The target is the putative quorum-quenching lactonase YtnP from Chloroflexota.

Target sequence: MSPQTFQVGRVRVHLVSDGVFWTDGGAAFGVVPRTLWERVLQPDAQNRIPMQMRCLLIESDAGPILVDTGYGDKLTAKRRGQLDLHGERRLAGELAALGYRPDDVQLVIDTHLHGDHCGGNTVYGPDGQIEPAFPKAAYLVQRLELADATYPNERTRNAYFAENYLPLTHPCDGRESVLRVLHGDTQVTPEVRTLITPGHTRAHQVVIVESAGETAIFLADAVPHAVTFERLAWVAAFDVEPLVSIETKRSLREWAWRKEALLFFQHDATLAAGRLTREGDEFRVVKVE

Starting minibinder sequence: MKDLTKREFKELLVLLDPELMLIVVREFLKNSPNAEKLREEVIKVFKKSGSFDLSEEGKEKIRKEAEKFKKKFKKENGIK

Predicted structure:
Amino acid sequence: MSPQTFQVGRVRVHLVSDGVFWTDGGAAFGVVPRTLWERVLQPDAQNRIPMQMRCLLIESDAGPILVDTGYGDKLTAKRRGQLDLHGERRLAGELAALGYRPDDVQLVIDTHLHGDHCGGNTVYGPDGQIEPAFPKAAYLVQRLELADATYPNERTRNAYFAENYLPLTHPCDGRESVLRVLHGDTQVTPEVRTLITPGHTRAHQVVIVESAGETAIFLADAVPHAVTFERLAWVAAFDVEPLVSIETKRSLREWAWRKEALLFFQHDATLAAGRLTREGDEFRVVKVE
Amino acid sequence: MKDLTKREFKELLVLLDPELMLIVVREFLKNSPNAEKLREEVIKVFKKSGSFDLSEEGKEKIRKEAEKFKKKFKKENGIK
Repeated sequence: MSPQTFQVGRVRVHLVSDGVFWTDGGAAFGVVPRTLWERVLQPDAQNRIPMQMRCLLIESDAGPILVDTGYGDKLTAKRRGQLDLHGERRLAGELAALGYRPDDVQLVIDTHLHGDHCGGNTVYGPDGQIEPAFPKAAYLVQRLELADATYPNERTRNAYFAENYLPLTHPCDGRESVLRVLHGDTQVTPEVRTLITPGHTRAHQVVIVESAGETAIFLADAVPHAVTFERLAWVAAFDVEPLVSIETKRSLREWAWRKEALLFFQHDATLAAGRLTREGDEFRVVKVE
Repeated sequence: MKDLTKREFKELLVLLDPELMLIVVREFLKNSPNAEKLREEVIKVFKKSGSFDLSEEGKEKIRKEAEKFKKKFKKENGIK
């Protein structure tokens, strides 16, 4: 997958990828029967679908901002095999292809702390200790998201890997925490803000880029696939509050349509960017290349 | 209020100032020998503030008690 570049008013943004993993298709679509969702996404012989791990790199006057970091490189070979995780360059290589080194990244925004979104926040250092992957960056996450990641229950514990965020709280070089907790919707720069979009997790957040009257939204797991914006009832089994997810998507969809927003779909292997069209009460996502 | 549910404790955590929340999270995730003591002290902050007063006034009382605790904790542990 090559990086794709978009212009949002005066702001240049890039879709990059940490590769693709495979997950159970039934879990990805919850109570939607396979006979319906297989028409949109063909599963493999093990009933799995591909999950792209797109991240957004936002050019900014203060330096690049990276939204999400994929699964990263700390997974065991066994776990990588179970996920069928692959990608030619992975996130670091995708950033390098755009001319960015890890030290160039000034901010990381975590949409949430599930392992496939913040796994690249940290890496193994030379001595085997886990350290921040982006040494100059501050890492932004909602405080309730960190609380839920810290104290999971039996349903949610397998989605969280403390090595992705614990080292950010006390980096091995002795710095104070580079993990910063947010207190609700946050204006990060004049052009970049977060919006809490609950449902997938309680404090999941999307990232909005606004400049010169143009709007783009990195939807993350509020809307992981384009079809889940067209069909509000299509909600993953992973969502901790699926009925909240529906109402979150309803509000977000109406707003995105009125703003003529450019939409980035993080996990959709066939549609990276799109815009909404509307016929009566029906919405469709039209691919943007 | 000797025991909080996991959910109740998370509601308290998110009312703390960011620095104190990060200290509590870090100590728990590290399996620090101080983690249980710190949890108990955070619960005391909640009790002093009048338990489950989620009005803005009640939240502010919690924040003030948490700030006092944070300053004491940092001093006792040599943290600037």

All structures here, and all verdicts on binding, are computed rather than measured.

## Variant 1

Is the target predicted to be bound less tightly after the binder swaps R7P and L29I?

Result: Yes, far less tightly. In the starting design, Arg7 lies against target Arg202, and Leu29 against target Thr150, Tyr165 and Leu166. The variant cannot be placed reliably. Proline may disrupt the first helix, but its effect cannot be separated from that of L29I.

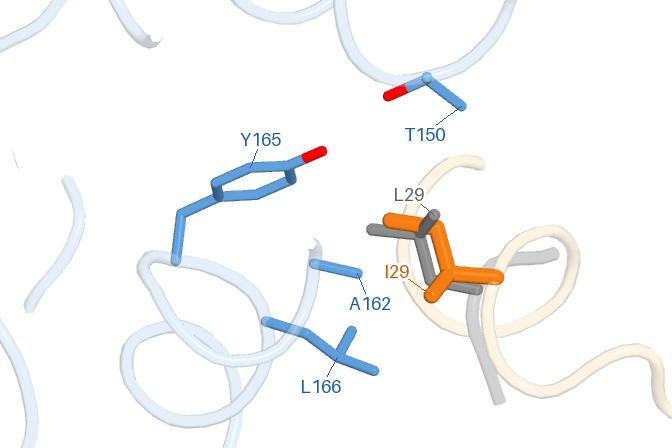
L29I beside target Thr150, Ala162, Tyr165 and Leu166, with the old side chain gray, the new one orange and target residues blue. Throughout, dashed lines are the polar contacts of just the one model drawn; a bond that most other predictions lack is treated as absent in the text.

## Variant 2

Is the M21F, V42L variant expected to outperform the starting design at binding?

Result: Yes, it outperforms, and both swaps are kept. In the second helix, Phe21 retains methionine's contacts with target Arg143, Leu146 and Ala147 and adds Val181, so the ring may cover this largely nonpolar patch better. Position 42, in the third helix, makes no lasting target contact, though an indirect effect is possible. Binder Arg39 gains a hydrogen bond to target Tyr151, while binder Leu13 and Pro18 lose contacts.

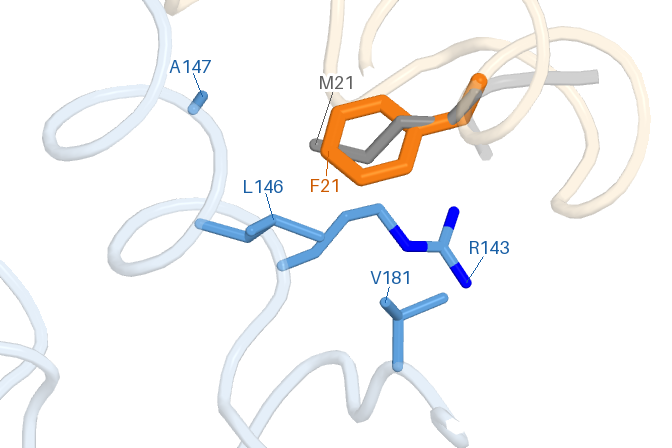
M21F beside target Arg143, Leu146, Ala147 and Val181.

## Variant 3

Do K6Y, K10M and V14H give better predicted affinity than the best design so far has?

Result: No, much poorer affinity. All three sit in the first helix. Met10 keeps lysine's packing but cannot form its salt bridge with target Asp148. His14 loses target Leu144, and Tyr6 hydrogen-bonds to the target backbone at Tyr151 instead of Pro152. Binder Glu11 also loses its salt bridge with target Arg202, so lost charge pairing may contribute.

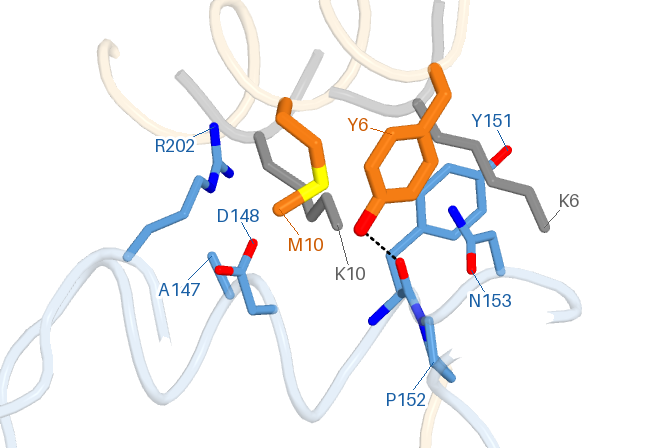
K10M and K6Y beside target Ala147, Asp148, Tyr151, Pro152, Asn153 and Arg202.

## Variant 4

Will modelled binding be less tight after F21E and R39S?

Result: Yes, far less tight, with no dependable placement on the target. Glu21 puts a charge where the ring meets target Leu146 and Val181, which is probably costly. Ser39 is likely too short to replace arginine against target Tyr151.

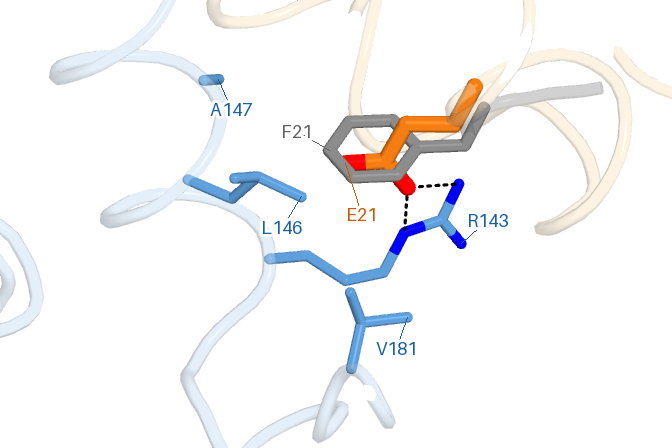
F21E beside target Arg143, Leu146, Ala147 and Val181.

## Variant 5

Does the E11D, L22F variant outperform the best design so far in predicted binding?

Result: No, they perform alike, and the variant is set aside. The shorter Asp11 preserves the salt bridge with target Arg202. In the second helix, Phe22 rests on target Leu146, Thr169 and Val181, which leucine only grazes. Binder Phe21 loses target Val181, perhaps offsetting that gain.

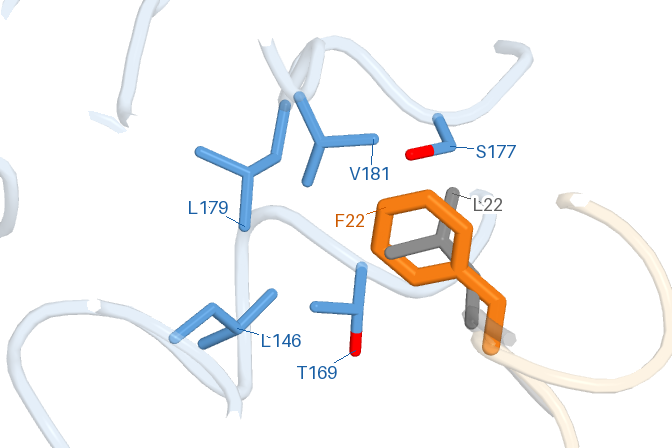
L22F beside target Leu146, Thr169, Ser177, Leu179 and Val181.

## Variant 6

Do E11D, P18E and L22F together give better computed affinity?

Result: Yes, better affinity, and all three carry forward. Only P18E distinguishes this from variant 5, so it makes the difference in this setting. Early in the second helix, Glu18 leans on target Val181, which proline scarcely reaches. Phe22 now also engages target Ser177 and Leu179, and binder Leu29 reaches target Ala162. Replacing the rigid proline may let the helix settle more closely.

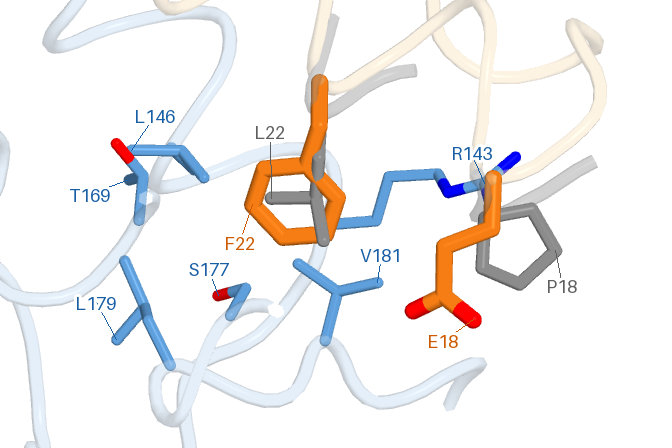
L22F and P18E beside target Arg143, Leu146, Thr169, Ser177, Leu179 and Val181.

## Variant 7

Is the target expected to be held less tightly after V14Y and K30H?

Result: Yes, much less tightly. Binder Val14 nestles against target Arg143 and Leu144, its backbone hydrogen-bonded to that arginine. Tyr14 only skims target Arg143 and His183, suggesting that the ring is too bulky. His30 keeps lysine's contact with target Leu166, making position 14 the likelier cause.

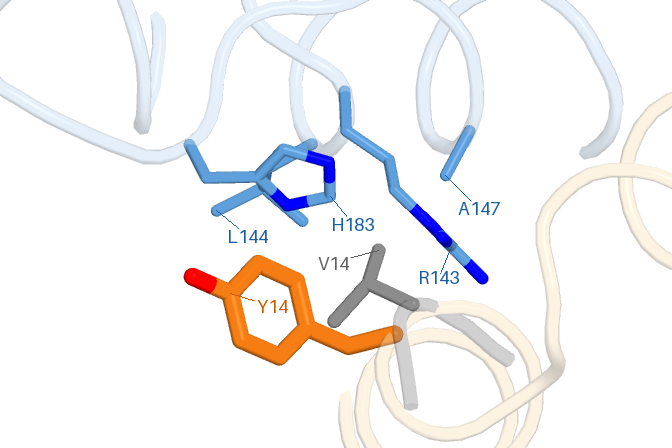
V14Y beside target Arg143, Leu144, Ala147 and His183.

## Variant 8

Is the R7Y, K10S variant predicted to outperform the best design so far?

Result: No, they perform alike, and neither swap is kept. Hydrogen bonds replace salt bridges, from Tyr7 to target Glu241 and from Ser10 to target Asp148. Ser10 also loses target Tyr151. Both swaps remove positive charge near target Arg202, and reduced repulsion may balance the losses.

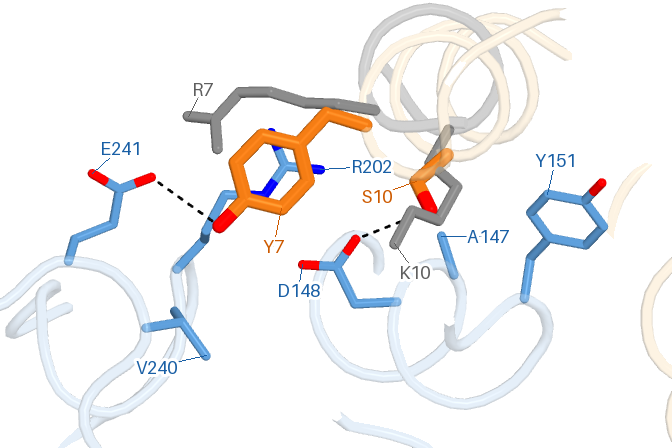
K10S and R7Y beside target Ala147, Asp148, Tyr151, Arg202, Val240 and Glu241.

## Variant 9

Do K6M and R26D give this binder better predicted affinity?

Result: No, poorer affinity. Met6 stays against target Tyr151 but loses Asn153 and the hydrogen bond to the Pro152 backbone, which its side chain cannot donate. Asp26 hydrogen-bonds to target Thr169 and His170, but gives up arginine's packing and backbone bond at Thr169. Long hydrogen-bond donors may suit both sites better.

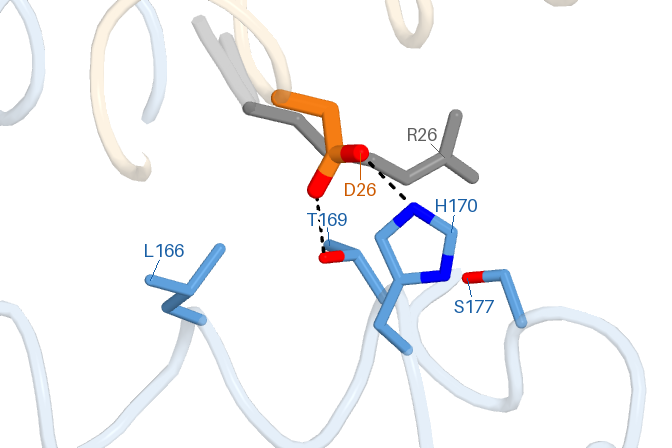
R26D beside target Leu166, Thr169, His170 and Ser177.

## Variant 10

Will computed binding be less tight after V14Y and L16K?

Result: Yes, far less tight, and no trustworthy bound arrangement emerges. In the best design so far, Val14 and the loop residue Leu16 both hydrogen-bond through their backbones to target Arg143. Tyrosine may crowd this site, and lysine may repel the arginine.

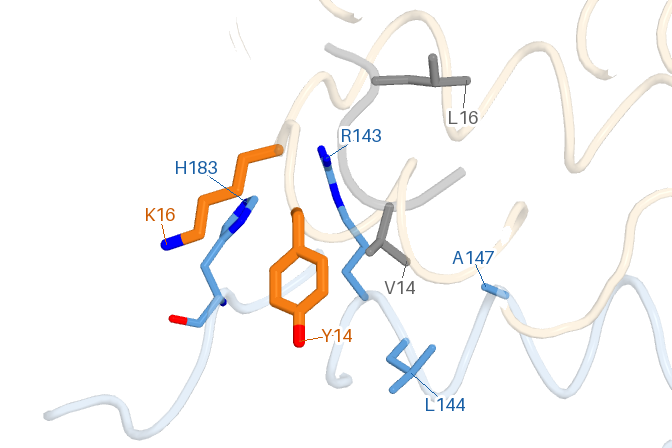
V14Y and L16K, overlaid on the earlier design's pose, beside target Arg143, Leu144, Ala147 and His183.

## Variant 11

Does the F21I, K30E variant outperform the best design so far in modelled binding?

Result: No, it underperforms by a wide margin. Ile21 keeps target Arg143 but loses Leu146 and Ala147, suggesting that a nonpolar side chain here also needs reach. Glu30 draws back from target Leu166, and binder Arg26 stops packing against target Thr169. Either swap could be responsible.

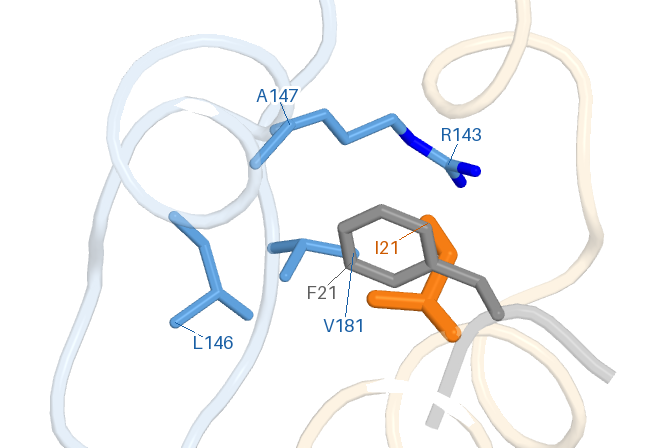
F21I beside target Arg143, Leu146, Ala147 and Val181.

## Variant 12

Are L15E, F22L and G78E expected to give better affinity?

Result: No, about equal affinity, so none is adopted. Leu22 only brushes the patch that phenylalanine covers, but binder Phe21 regains target Val181 and may compensate. Binder position 15 is at the fringe of the interface before and after, and loop position 78 has no stable target contact.

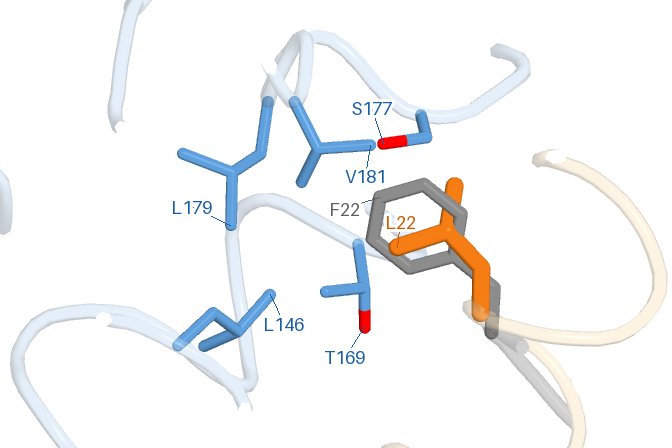
F22L beside target Leu146, Thr169, Ser177, Leu179 and Val181.

## Variant 13

Is the target predicted to be bound less tightly after K10N, F21V and V25T?

Result: Yes, far less tightly. The small Val21 hardly reaches target Leu146, and Thr25 loses that residue while gaining a hydrogen bond to target Thr150. Asn10 replaces the salt bridge to target Asp148 with a hydrogen bond. The new polar contacts apparently cannot make up for the combined losses.

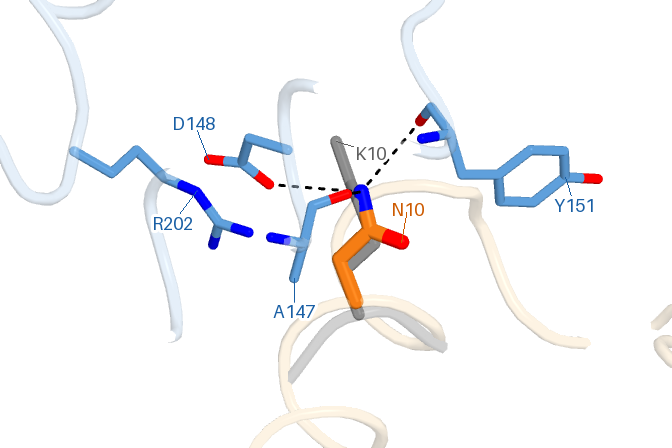
K10N beside target Ala147, Asp148, Tyr151 and Arg202.

## Variant 14

Does the L16E, F22Y, R26S variant outperform the best design so far in computed binding?

Result: No, it falls far short, and its position on the target is uncertain. Tyr22 adds a hydroxyl where phenylalanine meets target Leu146, Leu179 and Val181. Ser26 probably cannot span to target Thr169 and His170, and Glu16 puts a charge in the loop beside target Arg143. Without reliable contacts, the cause stays open.

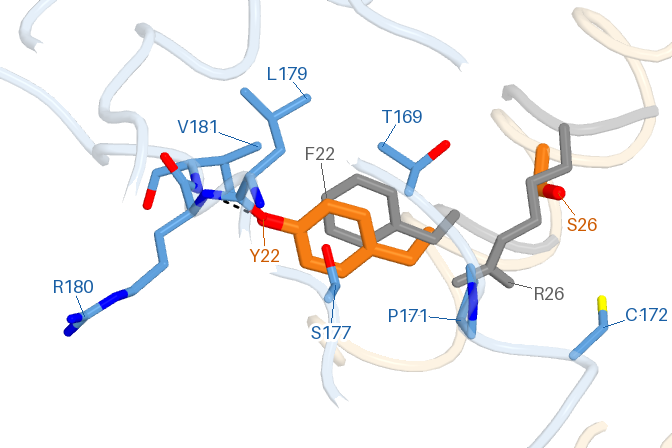
F22Y and R26S beside target Thr169, Pro171, Cys172, Ser177, Leu179, Arg180 and Val181.

## Variant 15

Do L13M and N34E give better predicted affinity than the best design so far has?

Result: Yes, better affinity, and both are kept. In the first helix, Leu13 has no persistent target contact, whereas the longer, flexible Met13 reaches target Ala147 and Thr150. Binder Val25 loses target Thr150, and binder Glu18 loses target Val181. The new packing plausibly explains the gain, though Glu34, off the interface in the third helix, may help indirectly.

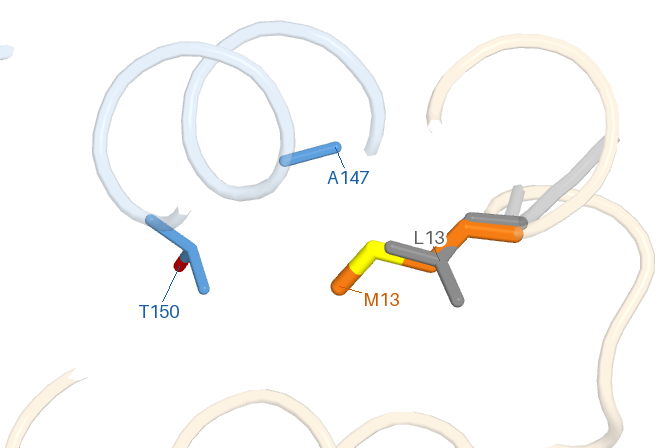
L13M beside target Ala147 and Thr150.

## What this target wants

The best design overall carries E11D, L13M, P18E, M21F, L22F, N34E and V42L. It is predicted to bind far better than the start, with a confidently modelled interface.

Final sequence: MKDLTKREFKDLMVLLDEELFFIVVREFLKNSPEAEKLREELIKVFKKSGSFDLSEEGKEKIRKEAEKFKKKFKKENGIK

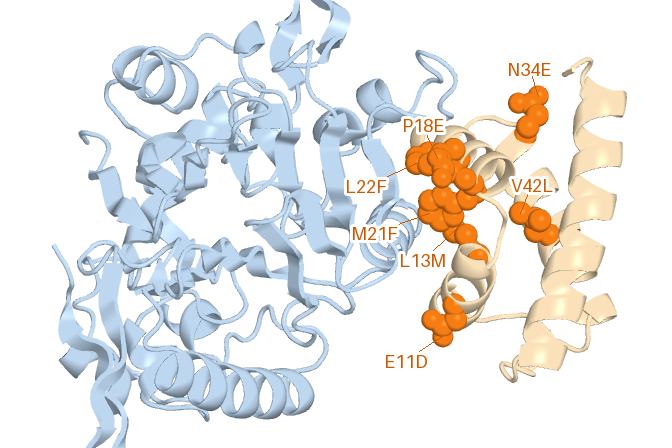
The whole final complex, with the target pale blue, the binder pale orange and side chains that differ from the start as orange spheres.

The predictions favor broad nonpolar coverage of the target helix around Leu146, Ala147 and Thr150, and of neighboring Tyr151. The binder supplies this through Phe9, Met13, Phe21, Val25 and Phe28, with Leu29 extending to target Tyr165 and Leu166. Binder position 21 appears to need a long or aromatic nonpolar side chain, position 14 a compact one, and position 22 accepts phenylalanine or leucine. Glutamate is favored over proline at 18.

Around that core, the predictions favor an acid at binder position 11 for target Arg202, a polar partner at 10 for target Asp148, and long basic side chains at 6 and 26. The binder backbone at 14 and 16 is best left within reach of target Arg143.

They disfavor variants with rings at 14, short branched or acidic residues at 21, charge at 16, or proline at 7. Each of those swaps comes with others, so these cautions remain inferences.